The starting design was a 117-residue nanobody (VHH) directed at an ArsR-family transcriptional regulator from Mesorhizobium. All structures and binding effects described here were computed estimates, and would need experimental confirmation. Residues are numbered sequentially along each chain, not by an antibody scheme.

Target sequence: MSDHAAPAAELLAVLGNERRLVILGHLTEGEISVGELAVLVGLSKSALSQHLSKLRKHQLVSTRRHRQTVYYSCSFGIGRKITQIIDLAVNLAAVSRAEKPRRPPAT

Starting nanobody: QVQLQESGGGLVQAGGSLRLSCAASGSTLSIYKMGWYRQAPGKQRELVAVIGRRSSGSADSVKGRFTISRDNAKNTVYLQMDSLRPEDTAVYYCNAKKNGPGYEDYWGQGTQVTVSS

Backbone model:
């Protein structure tokens, strides 16, 4: 049924950002603090916060506070599905490049 | 079940270099996110550098001067500290965090680094 097309399109638009895919890759592996994540993805804390806010608005990530540290993780049940989506997208991109003739004289 | 032991700290003049080591036992470091933190007297502990499975990086305060690396064969993590400044004086701690279910967070005892001006 097409009643899922609009939410699906919105989710894919959120995922269609290289930095957010890298962020999600880290978050599918477990909890991580904002400070550690910023260092690992090479973003300022303010830039990272903007990406995390968008992911949180679409319920892809959750937070947990322990003392003065905020931890992020993928929302319950989402991590495996995100991993599968990313893997399929990477595989499809690789297949597309491999099958694309280069139109050089050699082949 | 992971034991972490830092070494390589000491007294060094400003502009000098030190290499800190963090040897692990009890488990393989390759499955952990490893980090270096530091704490100066009267200040909060702060992240210095972190190395995960896919990437690594250093905090802005030390970017370009400190580099974290990992030798999985030796089960050891290093912090190369170059162009040291007096404000780098602190106790440096090695940290291992396991990703996934059952949060695990291990810390070493720390090693003192003192940078004289």
């Amino acid at each position: 049924m097409s009643d899922h097309a609009a939410p699906a399109a919105e989710l894919l638009a959120v995922l269609g950002n290289e930095r957010r895919l890298v962020i999600l890759g880290h978050l599918t592996e477990g909890e991580i603090s904002v400070g550690e994540l910023a260092v690992l993805v090479g973003l300022s804390k303010s830039a990272l916060s903007q990406h995390l806010s968008k992911l949180r608005k679409h319920q892809l990530v959750s937070t947990r506070r322990h003392r003065q540290t905020v931890y992020y993780s993928c929302s319950f049940g989402i991590g495996r599905k995100i991993t599968q989506i990313i893997d399929l997208a990477v595989n499809l991109a690789a297949v597309s490049r491999a099958e694309k003739p280069r139109r050089p004289p050699a082949t | 079940q992971v034991q972490l032991q830092e070494s390589g700290g000491g007294l060094v003049q400003a502009g000098g270099s030190l290499r800190l080591s963090c040897a692990a036992s009890g488990s393989t470091l390759s499955i952990y996110k490893m980090g270096w933190y530091r704490q100066a007297p009267g200040k909060q502990r702060e992240l210095v550098a972190v190395i995960g499975r896919r990437s690594s990086g250093s905090a802005d305060s030390v970017k370009g001067r400190f580099t974290i690396s990992r030798d999985n064969a030796k089960n050891t993590v290093y912090l190369q500290m170059d162009s040291l400044r007096p404000e780098d004086t602190a106790v440096y701690y090695c940290n291992a965090k396991k990703n996934g279910p059952g949060y695990e967070d291990y810390w070493g005892q720390g090693t003192q680094v003192t940078v004289s001006s």

The nanobody sat against a target helix bearing Glu36, Val39 and Leu40. Its Lys33 (CDR1) and Lys97 (CDR3) formed salt bridges with target Glu36, to which framework Tyr37 donated a hydrogen bond. Lys33 also rested on target Ile32. Framework Leu47 covered target Glu36 and Val39, and Val50 (CDR2) covered Val39 and Leu40. Further along CDR2, Arg54 paired with target Glu29 and hydrogen-bonded to the backbone of Gly25. This design served as the current lead when the rounds began.

## Round 1

With Ser56Glu and Gly57Ser in CDR2, the nanobody was predicted to perform worse against the target than the current lead. The original residues had only grazed target Leu40 and Val39, respectively, and the variant could not be placed reliably. An added negative charge may have been unwelcome near this acidic surface.

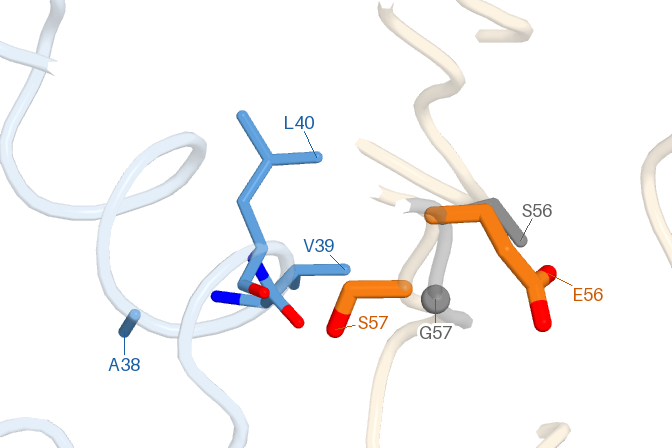
Ser56Glu and Gly57Ser on the earlier pose, near target Val39 and Leu40, with old side chains gray, new ones orange and target residues blue. Here and below, any dashes link polar atoms that lie close in one sampled model; only those that persist from model to model count as bonds in the text.

## Round 2

Arg53Ser, Ser55Gly and Gly57Ser were evaluated together, and the computed verdict was strongly unfavorable. These CDR2 positions had lightly touched target Glu29, His26, Leu40 and Val39. No dependable binding mode emerged, and such faint contacts did not explain so large a loss.

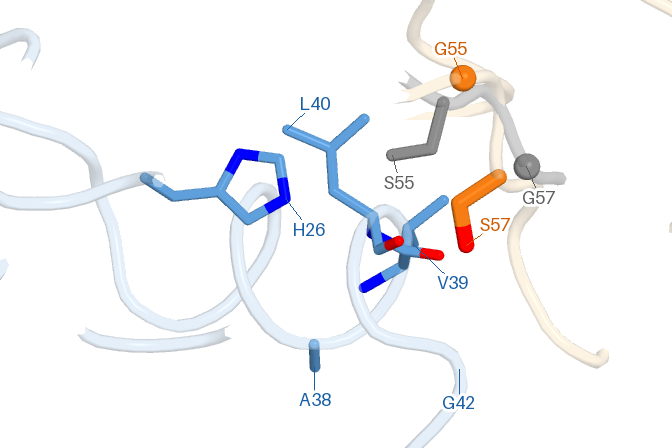
Ser55Gly and Gly57Ser on the earlier pose, beside target His26, Val39 and Leu40.

## Round 3

Arg54Lys and Ala59Met were expected to make the nanobody a less potent binder than the current lead. Arg54 had engaged both Glu29 and the Gly25 backbone of the target, while Ala59 brushed Val39. Lysine keeps the charge but lacks arginine's broad hydrogen-bonding group, which may have mattered, although the variant's placement was too uncertain to tell.

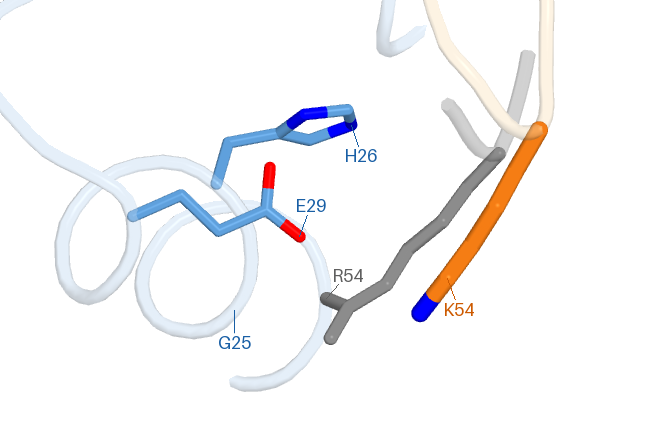
Arg54Lys with target Gly25, His26 and Glu29.

## Round 4

Next came Ala59Phe and Asn99His, which gave a much looser predicted binder than the current lead. Ala59 had lain at the edge of target Val39, and Asn99, in CDR3, beside Gly30 and Glu31. Both replacements introduced rings, but with no trustworthy model of the complex, crowding remained a conjecture.

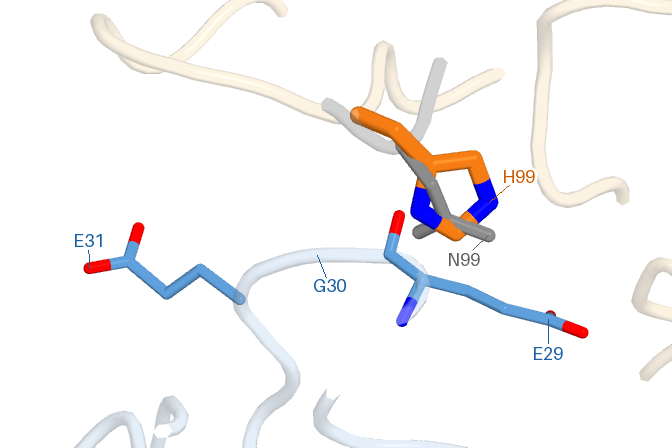
Asn99His with target Glu29, Gly30 and Glu31.

## Round 5

With Arg54Leu and Tyr103Asp in place, the nanobody was predicted to underperform the current lead. Leucine could not reproduce the salt bridge to target Glu29, and aspartate put a negative charge where CDR3 Tyr103 had skimmed target Glu31 and Tyr71. Either could have contributed, and no clear docking arrangement was found.

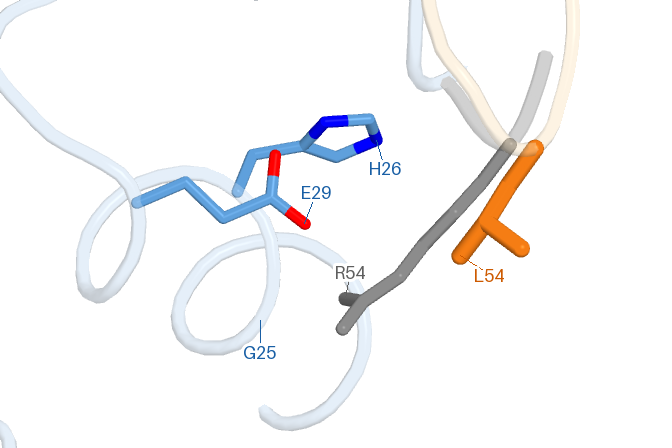
Arg54Leu on the earlier pose, near target Gly25, His26 and Glu29.

## Round 6

After Ser55Ala and Gly57Trp, the nanobody showed a large loss of predicted affinity. Ser55 had made slight contact with target His26 and Leu40, and Gly57 with Val39. The variant's position was unresolved. Glycine permits backbone angles that other residues resist, so its removal may have disturbed CDR2.

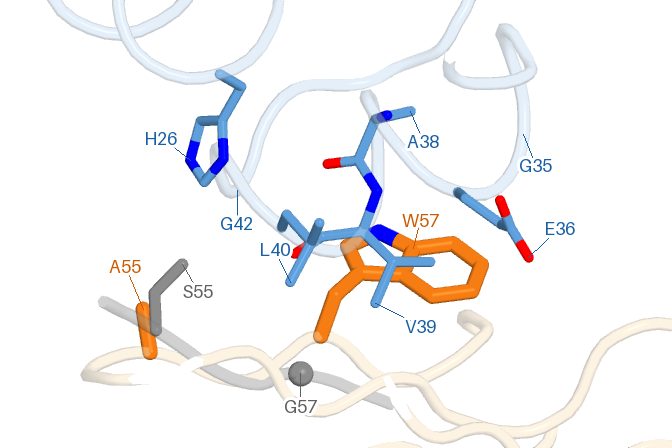
Ser55Ala and Gly57Trp on the earlier pose, near target His26, Val39 and Leu40.

## Round 7

The form carrying Arg54Ser, Ser58Tyr and Glu104Gln performed worse than the current lead in the calculations. Serine was too short and uncharged to replace arginine's link to target Glu29. Ser58 had only brushed target Val39, and CDR3 Glu104 had no steady partner. New contacts could not be assigned.

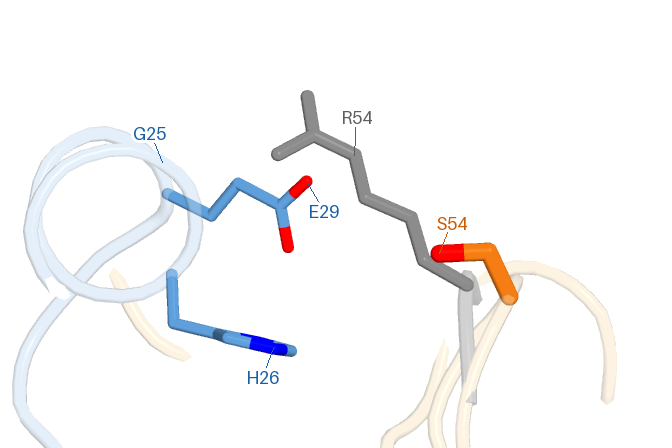
Arg54Ser on the earlier pose, with target Gly25, His26 and Glu29.

## Round 8

Ser55Thr and Gly57Pro were assessed as a pair, and their predicted effect on binding was very unfavorable. Light contacts with target His26, Leu40 and Val39 gave way to an ill-defined complex. Threonine and proline both restrict the backbone, again suggesting that this loop's shape mattered.

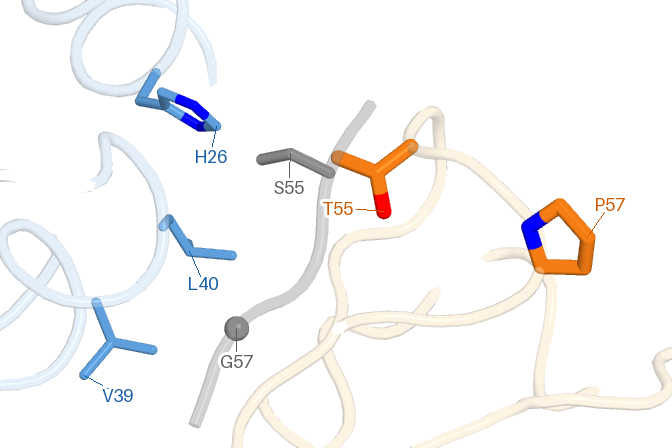
Ser55Thr and Gly57Pro on the earlier pose, beside target His26, Val39 and Leu40.

## Round 9

Arg53Trp, Arg54Ser and Ser58Thr were predicted to render the nanobody less potent at binding. Both arginines had faced target Glu29, Arg54 through a salt bridge, while Ser58 skimmed Val39. Losing their positive charges plausibly hurt, though the variant yielded no reliable structure.

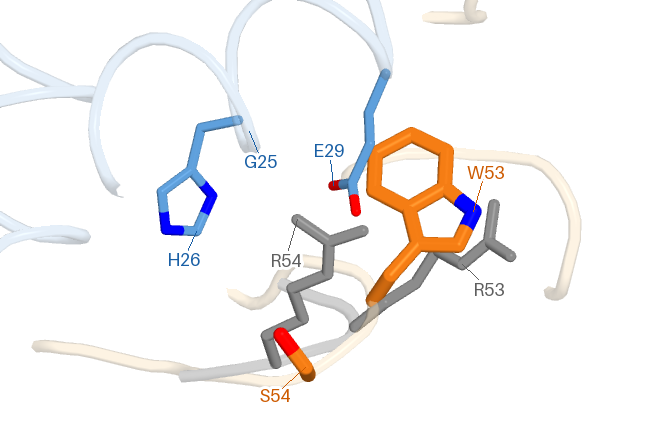
Arg53Trp and Arg54Ser with target Gly25, His26 and Glu29.

## Round 10

The replacements Val50Met and Asn99Tyr produced a tighter predicted binder than the current lead. Asn99 had hardly reached target Gly30 and Glu31, whereas Tyr99 lay against Glu29. Met50 kept the contact with target Leu40 but exchanged Val39 for Glu36. The nanobody's Lys33 left target Ile32 and Glu36 and hydrogen-bonded to the Glu31 backbone instead.

The broad tyrosine ring may have added useful surface, but the two replacements were not tested separately. Both were carried forward in the new lead.

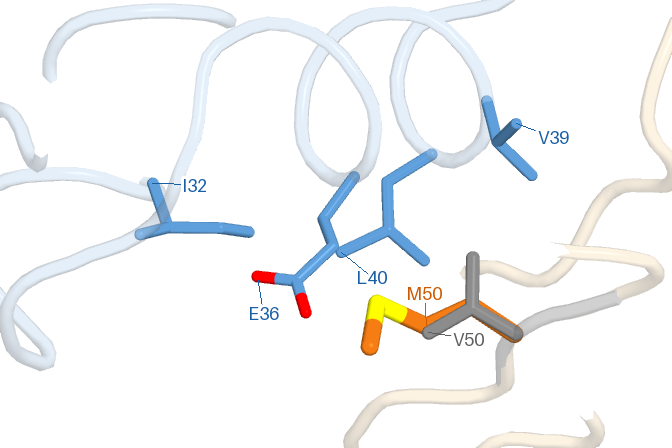
Val50Met among target Ile32, Glu36, Val39 and Leu40.

## Round 11

With Gly57Ala and Gly100Tyr in place, the nanobody was predicted to fall far short of the current lead. Gly57 had grazed target Val39, and Gly100 in CDR3 had formed a backbone-to-backbone hydrogen bond with target Glu29. Side chains at these positions may have distorted the loops, but the variant could not be positioned with confidence.

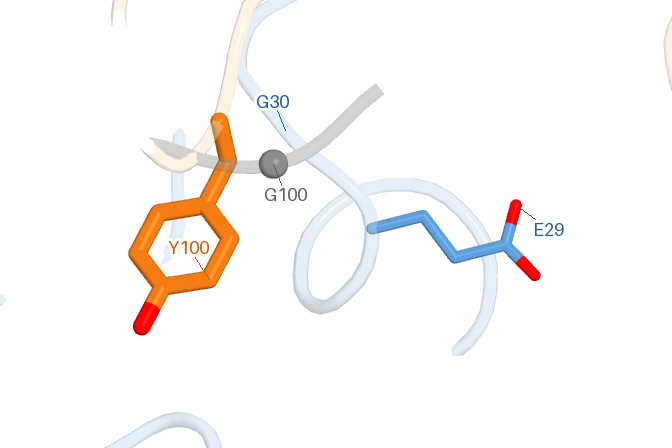
Gly100Tyr on the earlier pose, beside target Glu29 and Gly30.

## Round 12

Gly57Leu and Tyr103Leu brought a steep drop in computed affinity. Besides removing the glycine near target Val39, they took away a ring that now rested on target His66 and Tyr71. Leucine is a poor substitute for such a flat aromatic surface, although no credible complex was available to separate the two effects.

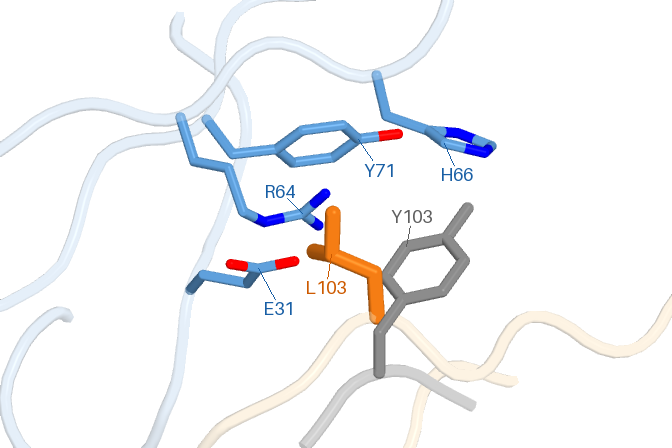
Tyr103Leu on the earlier pose, near target Glu31, His66 and Tyr71.

## Round 13

The Met50Val and Asp105His form was predicted to perform far better against the target than the current lead. Asp105 in CDR3 had no lasting contact, but His105 hydrogen-bonded to target Glu31 and leaned on Tyr71. Histidine offered a donor and a ring in place of a negative charge, chemistry well suited to those partners.

The restored Val50 regained target Val39 while retaining Glu36 and Leu40. The nanobody's Lys33 returned from the Glu31 backbone to Ile32 and its Glu36 salt bridge, and Tyr103 settled against target Glu31. Credit could not be divided between the replacements. The new lead differed from the start by Asn99Tyr and Asp105His.

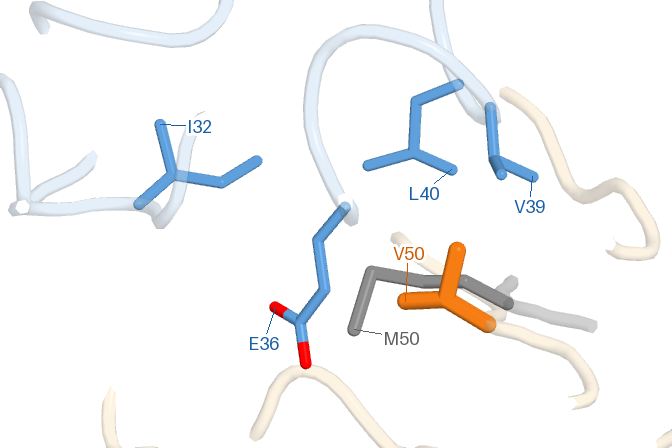
Met50Val among target Ile32, Glu36, Val39 and Leu40.

## Round 14

Arg54Ile and Ser58Asp were evaluated for their effect on binding, and the prediction was strongly unfavorable. One removed the salt bridge to target Glu29, and the other added an acid beside hydrophobic Val39. Both made CDR2 more negative, probably a poor match for this surface, and no well-defined complex resulted.

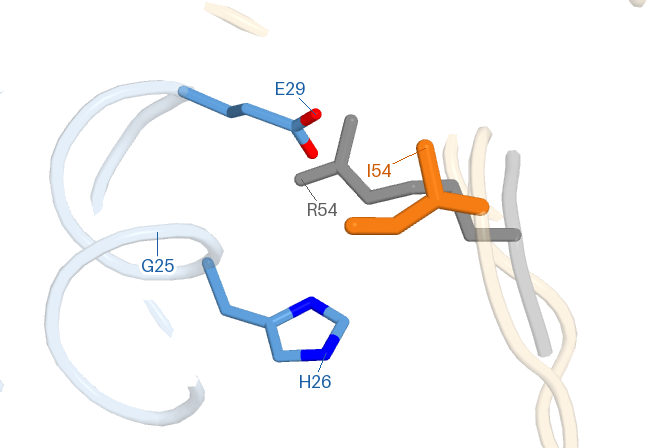
Arg54Ile with target Gly25, His26 and Glu29.

## Round 15

Ser55Ile and Tyr99Lys were expected to leave the nanobody much less potent than the current lead. Ser55 had been hydrogen-bonded to the target's Leu40 backbone. In a shifted binding position, Ile55 instead lay against target Gly25, His26 and Glu29, bonding to Glu29 through its own backbone. Lys99 found no steady partner where tyrosine had covered Glu29.

The nanobody's Lys33 moved from target Ile32 and Glu36 to Glu29, and Leu47 slid from Val39 to Leu40. The new contacts apparently did not compensate for those displaced.

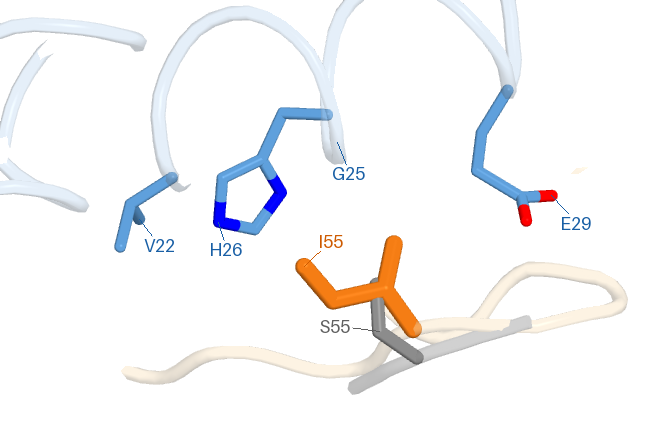
Ser55Ile with target Val22, Gly25, His26 and Glu29, the earlier nanobody laid onto the new pose.

## Round 16

The next pair, Ser56Thr and Gly102Trp, gave a far looser binder in the calculations. Thr56 grazed target Leu40 just as serine had. Gly102 in CDR3 had brushed target Glu31, but tryptophan made no steady contact. His105 lost its hydrogen bond to that glutamate and Val50 lost touch with target Glu36, suggesting that added bulk had unsettled neighboring interactions.

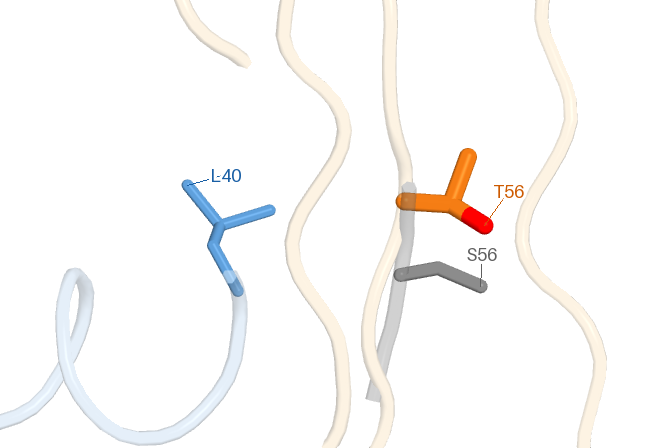
Ser56Thr beside target Leu40.

## Round 17

With Ser55Gly and Lys97Leu in place, the nanobody was predicted to underperform the current lead by a wide margin. Leu97 rested on target Glu31, and the salt bridge to Glu36 was gone. Gly55 merely skimmed target Leu40, without serine's hydrogen bond. Arg53 gained contact with target Glu29, and Arg54 with Gly25 and His26, but this packing seemingly could not replace the polar links.

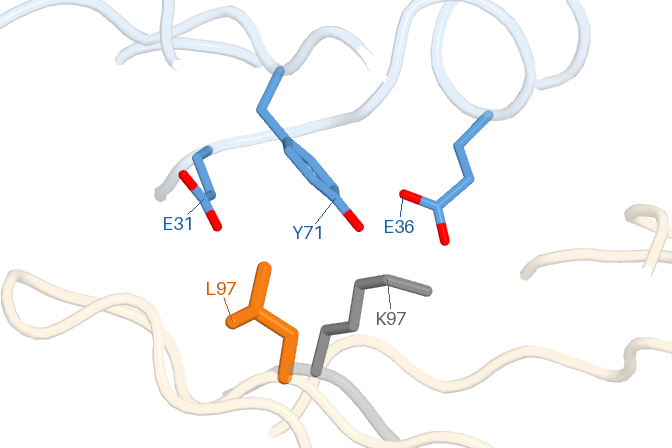
Lys97Leu with target Glu31, Glu36 and Tyr71.

## Round 18

After Lys33Leu, Met34Tyr and Ser55Gln, the nanobody showed a gain in predicted affinity over the current lead. Leu33 gave up lysine's salt bridge but fitted against both target Ile32 and Glu36, which Lys97 still paired with. The longer Gln55 traded the Leu40 backbone bond for packing and hydrogen bonding with target His26. Position 34 had no steady target contact before or after.

The nanobody's Tyr32 now lay along target Glu29 and Gly30 and bonded to the Glu31 backbone. Meanwhile, Tyr99 and Gly100 released target Glu29, and Val50 released Glu36. CDR1 appeared to have taken over part of CDR3's role, though no single replacement could be credited. All three entered the new lead.

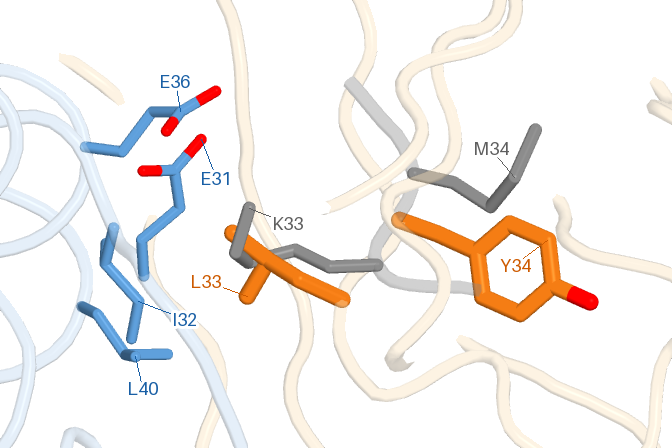
Lys33Leu and Met34Tyr with target Glu31, Ile32, Glu36 and Leu40.

## Round 19

The Leu33Glu and Arg53Lys form was predicted to perform far worse than the current lead. Lys53 lay against target Glu29 as arginine had. Glu33, however, lost leucine's fit against target Ile32 and brought a negative charge close to Glu36. Repulsion was the likeliest explanation, despite an Arg54 salt bridge to target Glu29 and added contacts of Val50 with target Glu36 and Tyr103 with target Arg64.

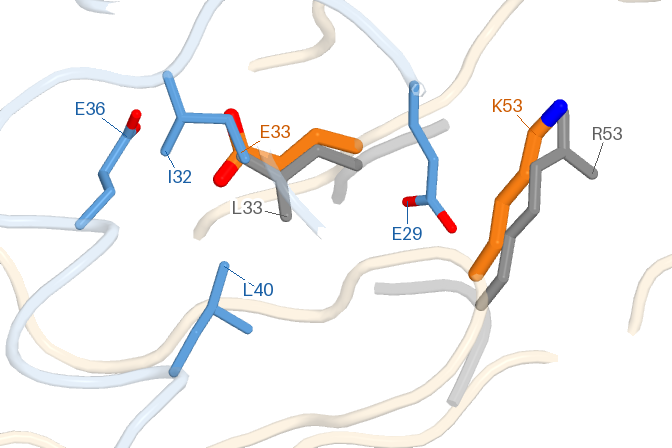
Leu33Glu and Arg53Lys with target Glu29, Ile32, Glu36 and Leu40.

## The final design and the target's preferences

The best design came from round 18 and carried Lys33Leu, Met34Tyr, Ser55Gln, Asn99Tyr and Asp105His. It was predicted to bind far better than the start, with a confidently modelled interface.

Final nanobody: QVQLQESGGGLVQAGGSLRLSCAASGSTLSIYLYGWYRQAPGKQRELVAVIGRRQSGSADSVKGRFTISRDNAKNTVYLQMDSLRPEDTAVYYCNAKKYGPGYEHYWGQGTQVTVSS

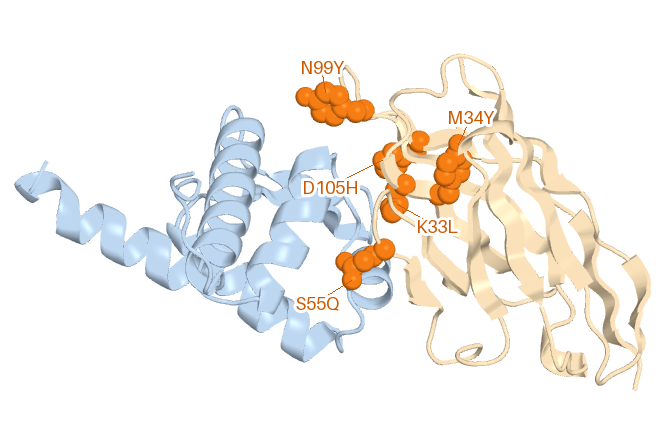
The final complex, with the target pale blue, the nanobody pale orange and side chains that differ from the start as orange spheres.

The predictions favored positive charge and hydrogen-bond donors opposite the target's glutamates. Lys97 and Tyr37 held Glu36, His105 bonded to Glu31, and Arg53 lay against Glu29. They also favored aliphatic side chains along the hydrophobic patch, with Leu33 on target Ile32, Leu47 on Val39, and Val50 on Val39 and Leu40. Nanobody Tyr32 and Tyr103 covered the target's Gly30–Glu31 loop, His105 and Lys97 flanked its Tyr71, and a long polar side chain, Gln55, reached its His26.

The predictions disfavored added acids, most clearly at nanobody position 33, and the loss of Lys97. Every variant that replaced Arg54 or Gly57 also fared worse, as did those with bulky residues at Gly100 or Gly102. Because these replacements always came with others, they marked positions to treat cautiously rather than proven requirements.